A tryptophan stands out from a helix of the target, a bacterial plasmid stabilization system protein, and near it runs a strand rich in isoleucine. An 84-residue minibinder is modelled against this surface. Every gain, loss or lack of change described here, like every structure, is computed rather than measured.

Target sequence: MKSIIIHEDAEAELWHAVDFYEDKVPGLGLDFEKSIRIALSSVQEAPKRWPKSKNGARRLLLDRFPFAIFYIEYTDFIWVIAFAHTSRKPFYWKKRIF

Starting binder: QRRYRPPSLDEQRAALRPYLAALRAFLERLSSDPAAIDRVVDRWEARYEREIESAADGRAFRRIVFGGLPFFTGEAVRELLRSQ

Structure prediction before any mutation:
Amino acid sequence: MKSIIIHEDAEAELWHAVDFYEDKVPGLGLDFEKSIRIALSSVQEAPKRWPKSKNGARRLLLDRFPFAIFYIEYTDFIWVIAFAHTSRKPFYWKKRIF
Amino acid sequence: QRRYRPPSLDEQRAALRPYLAALRAFLERLSSDPAAIDRVVDRWEARYEREIESAADGRAFRRIVFGGLPFFTGEAVRELLRSQ
């Protein structure tokens, strides 16, 4: 399985979202983190399963949270570009493409 | 609450060694320059040690054990590749 490499701005989005949900309801941030972890493991197992967007990044929409994971599969690793709230402008992360 | 508990300092330190070993092994697949790899690994070790020592909430640890497999920050990878 290919290693996951996460853009530093995507890391910030992840931890800010975890903190946001945990502040709303104790334990909800942990539920969000777990959903992301499961989704990333699924991407490692089957990186081509999710559809590409217009600029070549694939989009995985979470079931329980209004977030999508944007990633690109390269030869040696998977590049995670964003943990994007679905209300954000499309392609705001386009400058993060490796 | 059973939902979230920050790891102890001992747990964080115990997780750091295998994480750094995995980071080194990954960087060795990207570069044949051992001095550059040593510099990056040493920098990230020092950074995580400071975060563990300074943070009571376990924030640094979340990056270390996230996902059951090591997830590497793009910052470290870009630092290595820039030095090539």
């Amino acid at each position: 399985m290919k290693s996951i490499i996460i853009h530093e701005d995507a890391e910030a989005e992840l931890w800010h979202a975890v903190d946001f949900y945990e502040d709303k309801v104790p334990g909800l941030g942990l539920d969000f983190e777990k959903s992301i972890r499961i989704a990333l493991s699924s991407v490692q197992e089957a990186p081509k399963r999710w559809p590409k967007s217009k600029n070549g990044a694939r989009r995985l929409l979470l079931d329980r949270f209004p977030f999508a994971i944007f990633y690109i599969e390269y030869t040696d690793f998977i590049w995670v570009i964003a943990f994007a709230h679905t209300s954000r402008k499309p392609f705001y992360w386009k400058k993060r493409i490796f | 609450q059973r939902r979230y508990r920050p790891p102890s300092l001992d747990e964080q330190r115990a997780a750091l060694r295998p994480y750094l070993a995995a980071l080194r092994a990954f960087l060795e697949r990207l570069s044949s320059d051992p001095a550059a790899i040593d510099r990056v690994v040493d920098r990230w070790e020092a950074r995580y040690e400071r975060e563990i020592e300074s943070a009571a909430d376990g924030r640094a640890f979340r990056r270390i054990v996230f996902g059951g497999l090591p997830f590497f920050t793009g910052e470290a990878v870009r630092e290595l590749l820039r030095s090539q």

At the start, the binder's Arg62, Arg63 and Phe66 lie against that tryptophan, Trp15. Binder Phe72 and Gly74 form backbone hydrogen bonds with the target strand, which runs from Ile4 to Ile6, while the binder's fourth helix reaches target Trp79 and Phe98. Each trial edits the best design so far and is judged against it.

## Trial 1: Val77

With alanine in place of Val77, the binder is predicted to bind worse than the starting design. Valine, in the fourth helix, rests against target Ile5. The variant cannot be placed reliably, but alanine is probably too short to preserve that hydrophobic contact. The edit is dropped.

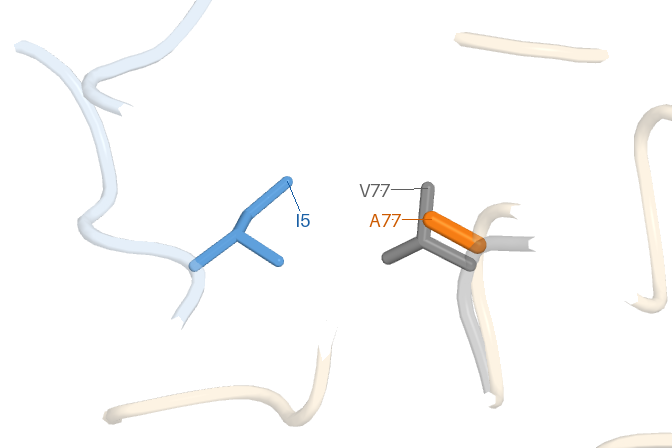
Alanine in place of Val77 near target Ile5, with the old side chain gray, the new one orange and target residues blue. Only one of the repeated predictions is pictured each time, with dashes for its possible hydrogen bonds; the text goes by what most predictions agree on, which may be fewer bonds.

## Trial 2: Phe26 and Arg62

Leucine in place of Phe26 and valine in place of Arg62 have a strongly unfavorable predicted effect. Phe26, in the first helix, covers target Ser3, Ile5 and Phe77. Arg62, in the third, lies on target Trp15 and forms a salt bridge with Asp19. Smaller side chains may weaken both patches, though the variant's position is uncertain. Neither edit is kept.

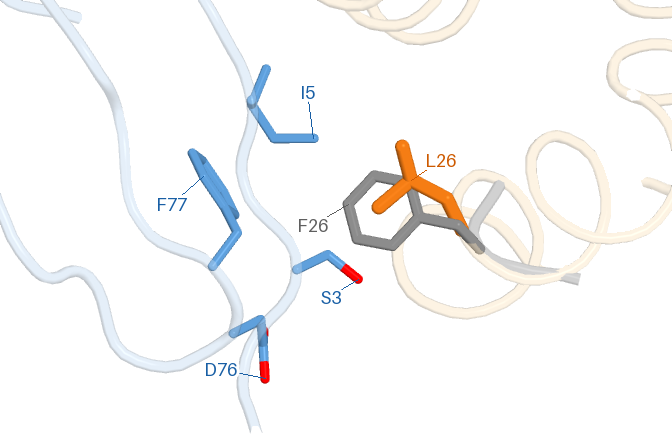
Leucine in place of Phe26, overlaid on the earlier pose, near target Ser3, Ile5 and Phe77.

## Trial 3: Gln1 and Arg78

With histidine in place of Gln1 and tyrosine in place of Arg78, predicted binding deteriorates. Gln1 only grazes target Pro26, and histidine finds no lasting partner. Tyrosine, in the fourth helix, still meets target Trp79 and Phe98 but lacks arginine's salt bridge to Glu8. Binder Arg29 also loses its hydrogen bond to target Ser3. Either loss could matter, and both edits are dropped.

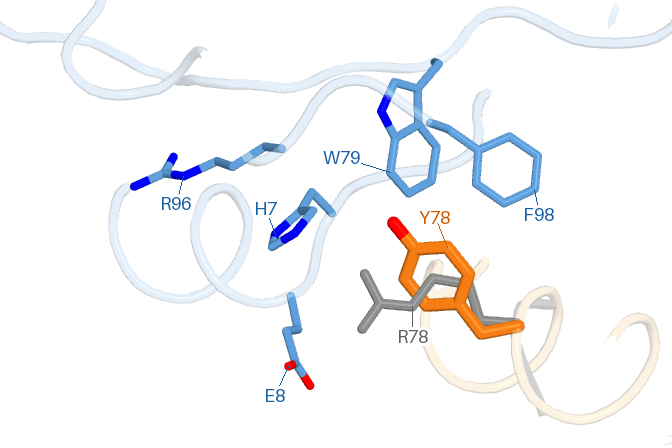
Tyrosine in place of Arg78, near target Glu8, Trp79 and Phe98.

## Trial 4: Gln1

The binder receives tyrosine in place of Gln1, with little net effect on computed binding. The ring settles on target Pro26, and binder Leu30 gains contact with target Asp76. A chain end is often mobile, which may make extra contact there worth little. The starting design stays.

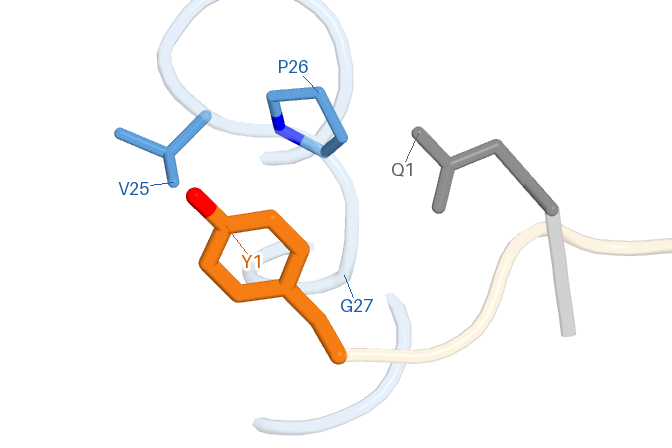
Tyrosine in place of Gln1, with the old binder overlaid on the new pose, near target Val25, Pro26 and Gly27.

## Trial 5: Phe72

With valine in place of Phe72, predicted affinity moves downward. Phe72, on the binder's strand, bonds through its backbone to target Ile4 and Ile6 and also covers Ser3 and Ile5. Valine generally suits strands but may lack the reach needed here. No dependable model of the variant emerges, and phenylalanine stays.

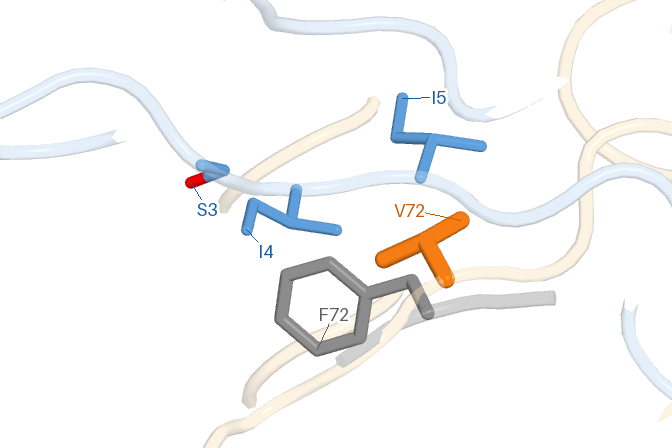
Valine in place of Phe72, near target Ser3, Ile4 and Ile5.

## Trial 6: Arg62

Carrying only valine in place of Arg62, the design is expected to be a weaker binder than the best design so far. Its placement is unclear, but a short, neutral side chain cannot form the salt bridge to target Asp19 and probably covers less of Trp15. The edit is dropped. The larger loss in trial 2 suggests that Leu26 does harm of its own.

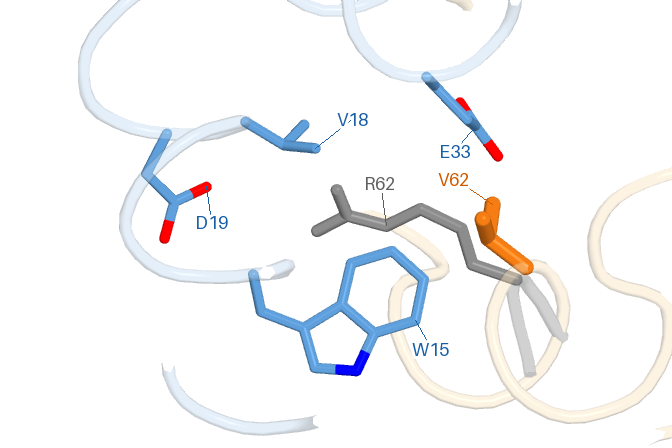
Valine in place of Arg62, near target Trp15, Asp19 and Glu33.

## Trial 7: Phe72 and Arg78

The variant with isoleucine in place of Phe72 and lysine in place of Arg78 is predicted to bind worse. Lysine keeps arginine's partners. Isoleucine holds target Ile5 and Ile6 but loses Ser3 and the backbone bond to Ile4, and binder Phe71 also slips off Ile4. This points to the strand, although neither edit is isolated. Both are dropped.

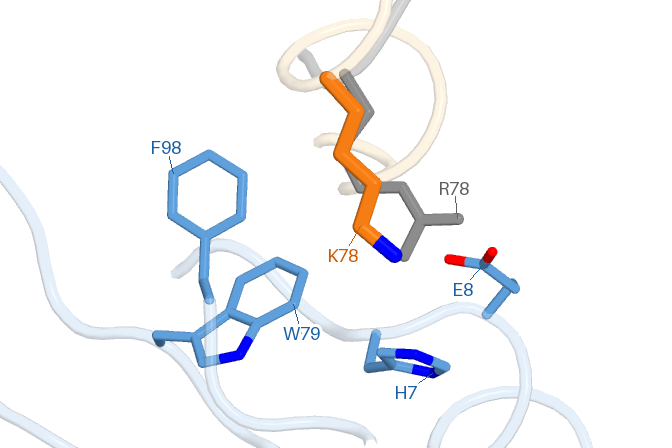
Lysine in place of Arg78, near target Glu8, Trp79 and Phe98.

## Trial 8: Pro70

Aspartate in place of Pro70 has a strongly favorable predicted effect. Proline, in the loop just before the binder's strand, has no stable target contact. Aspartate makes a backbone hydrogen bond with target Ile4, and binder Leu30 gains contact with target Asp76. Proline restricts the backbone and lacks an amide hydrogen, so aspartate plausibly lets the loop adopt a shape that extends the strand pairing. This becomes the best design so far.

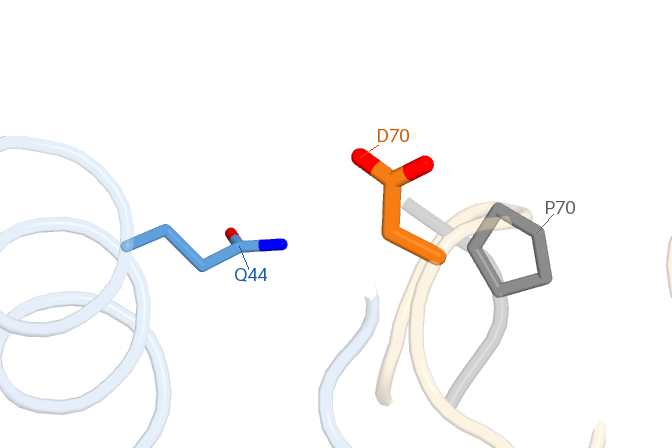
Aspartate in place of Pro70, near target Gln44.

## Trial 9: Arg63 and Phe72

With phenylalanine in place of Arg63 and leucine in place of Phe72, modelled binding deteriorates. In the best design so far, Arg63 touches target Trp15 and forms a salt bridge with Glu11. Phenylalanine keeps Trp15 and reaches Ile6 but gives up the bridge. Leu72 keeps its backbone bonds yet loses target Ser3, and binder Leu30 leaves target Asp76. The new contacts apparently do not repay the losses, so neither edit is kept.

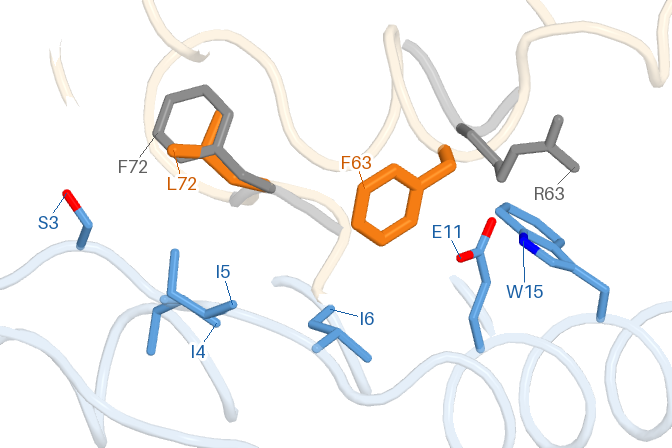
Phenylalanine in place of Arg63 and leucine in place of Phe72, near target Ser3 to Ile6, Glu11 and Trp15.

## Trial 10: Tyr4

Arginine goes in place of Tyr4, and essentially no change in predicted binding follows. Tyrosine, in the binder's opening loop, brushes target Leu30, and arginine lies against it more fully. As in trial 4, added contact from this tail seems to count for little. Tyrosine stays.

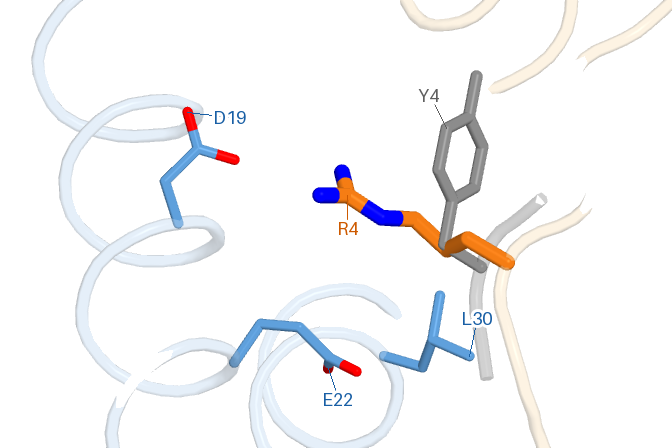
Arginine in place of Tyr4, near target Asp19, Glu22 and Leu30.

## Trial 11: Arg62 and Phe71

With tryptophan in place of Arg62 and leucine in place of Phe71, computed affinity falls sharply. Tryptophan removes the charge that pairs with target Asp19, while leucine shrinks a strand side chain that spans target Ile4, Ile6 and Leu40. Either could be responsible, and there is no trustworthy structure to consult. Both edits are dropped.

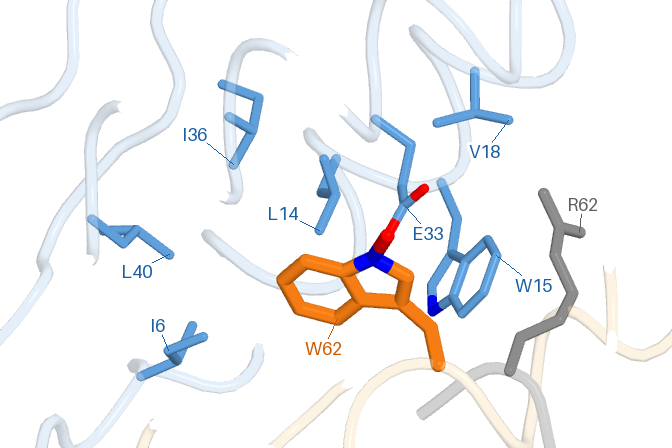
Tryptophan in place of Arg62, with target Trp15, Val18 and Glu33 among the residues shown.

## Trial 12: Asp70 and Glu75

Carrying proline in place of Asp70 and tyrosine in place of Glu75, the design is expected to be a much weaker binder. Tyrosine, in the fourth helix, replaces a like-charge encounter with target Glu8 by a backbone hydrogen bond, which looks helpful. Proline, however, forfeits the bond to target Ile4, and contacts with target Asp76 and Trp79 disappear. Given trial 8, proline is the likelier cause. Neither edit is kept.

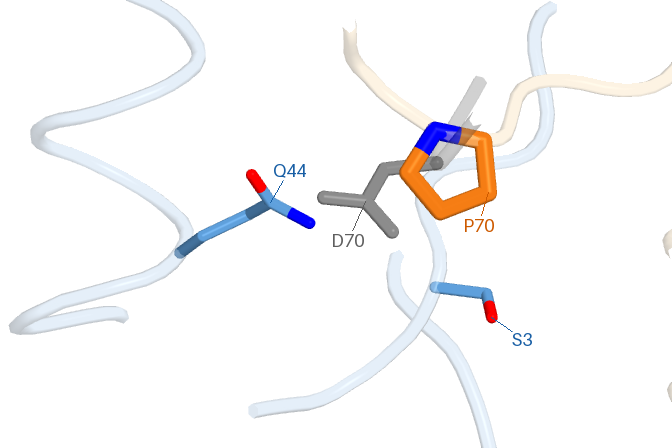
Proline in place of Asp70, near target Ser3 and Gln44.

## Trial 13: Leu9 and Asp70

Next to the best design so far, the variant with arginine in place of Leu9 and proline in place of Asp70 is predicted to bind far worse. Position 9, in the first helix, has no regular target contact with either residue. Proline again loses the bond to target Ile4, and binder Arg63 leaves target Trp15. The recurrence implicates proline, and both edits are dropped.

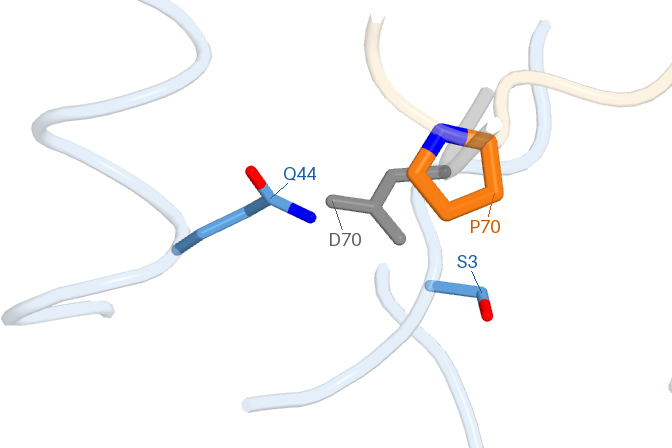
Proline in place of Asp70 in the Arg9 variant, near target Ser3 and Gln44.

## Trial 14: Arg2 and Phe26

Histidine in place of Arg2 and glutamine in place of Phe26 have an unfavorable computed effect. Neither residue at position 2 engages the target steadily. Glutamine hydrogen-bonds to target Ser3 and still touches Ile5 but loses Phe77, while binder Arg62 gains a salt bridge to target Glu33. These polar gains seem a poor trade for aromatic packing. Neither edit is kept.

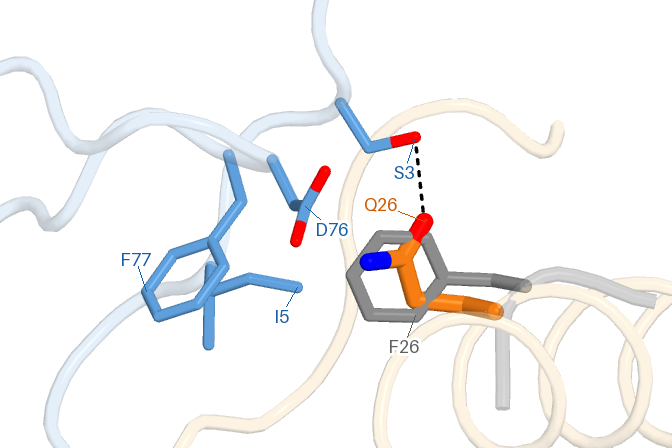
Glutamine in place of Phe26, near target Ser3, Ile5 and Phe77.

## Trial 15: Asp70 and Phe72

With leucine in place of Asp70 and methionine in place of Phe72, predicted binding deteriorates greatly. Leucine touches target Arg37 but loses the backbone bond to Ile4, despite having an amide hydrogen. Merely avoiding proline therefore seems insufficient, and aspartate's liking for turns may matter. Methionine keeps its backbone bonds but loses target Ser3, so it may share the blame. Both edits are dropped.

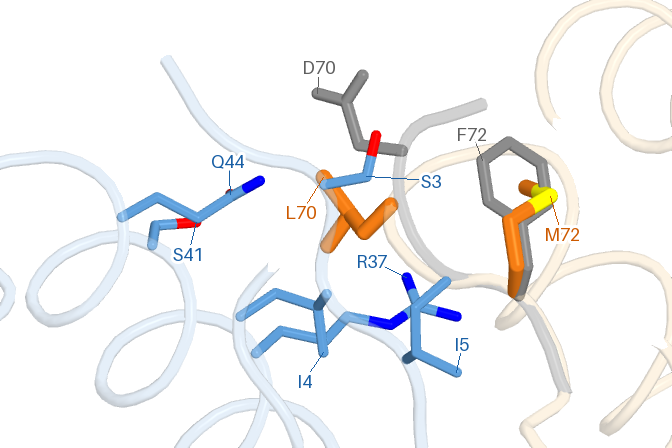
Leucine in place of Asp70 and methionine in place of Phe72, near target Ser3, Ile4, Ile5 and Arg37.

## Trial 16: Val65 and Arg78

The binder takes threonine in place of Val65 and leucine in place of Arg78, and predicted binding is enhanced. Position 65, in the third helix, has no persistent target contact before or after. Leucine gives up the salt bridge to target Glu8 but stays against Trp79 and Phe98, whose rings may suit a compact hydrophobic partner. Binder Arg62 also switches its salt bridge from target Asp19 to Glu33. The contacts do not clearly explain the gain, and neither edit can be credited alone. Both are carried forward.

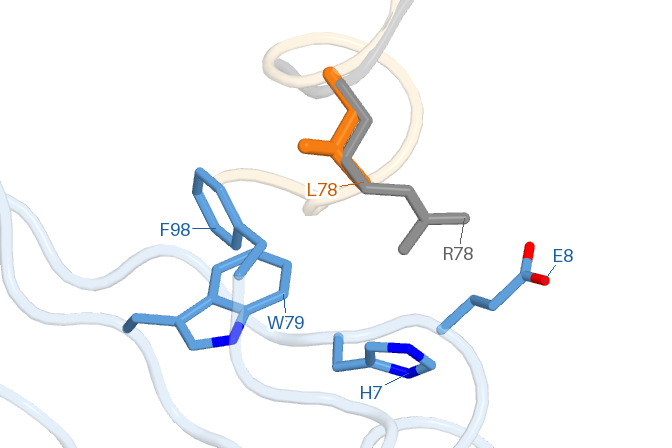
Leucine in place of Arg78, near target Glu8, Trp79 and Phe98.

## Trial 17: Gln1 and Phe72

With tryptophan in place of Gln1 and leucine in place of Phe72, modelled affinity drops steeply. Tryptophan only skims target Val18, Asp19 and Glu22. Leucine again loses target Ser3, and binder Leu30 parts from target Asp76 and Phe77, although binder Phe71 gains target Arg37. Earlier trials cast suspicion on Leu72, but a cost from tryptophan cannot be excluded. Neither edit is kept.

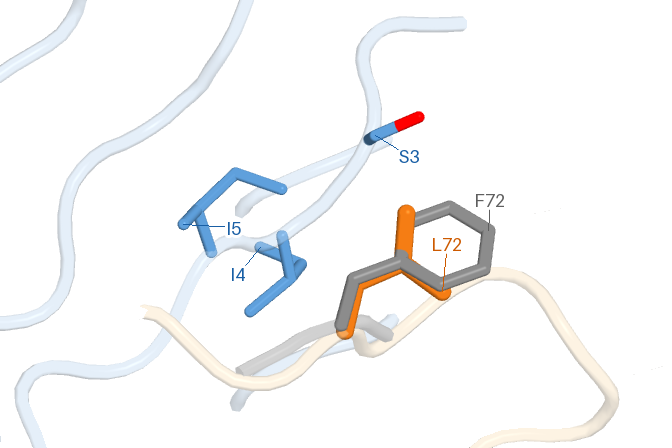
Leucine in place of Phe72, near target Ser3, Ile4 and Ile5.

## What this target wants

The best design overall comes from trial 16. With threonine in place of Val65, aspartate in place of Pro70 and leucine in place of Arg78, it is predicted to bind far better than the start, through a confidently modelled interface.

Final binder: QRRYRPPSLDEQRAALRPYLAALRAFLERLSSDPAAIDRVVDRWEARYEREIESAADGRAFRRITFGGLDFFTGEAVLELLRSQ

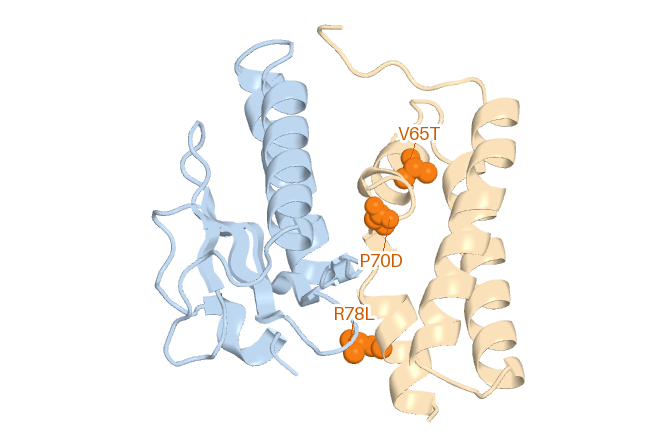
The final complex, with the target pale blue, the binder pale orange and side chains that differ from the start as orange spheres.

The predictions favor a binder that pairs its backbone with target Ile4 and Ile6 through positions 70, 72 and 74, with aspartate the best residue tried at 70. Around that pairing they favor ample hydrophobic side chains: phenylalanine at 26 and 72 and valine at 77 around target Ile5, and probably phenylalanine at 71 against target Ile4 and Leu40.

On the target's helices, they favor arginine at binder position 62, long enough to lie on Trp15 and reach an acidic neighbor. Binder Phe66 is broadly engaged there, though never tested. Binder Leu78 is a suitable partner for target Trp79 and Phe98, at least alongside Thr65, and the salt bridge to target Glu8 appears dispensable.

The predictions argue against proline at 70, against shrinking the hydrophobic anchors or replacing their rings, and against removing the charge at 62. Extra contacts from the binder's amino-terminal tail bring no clear predicted benefit.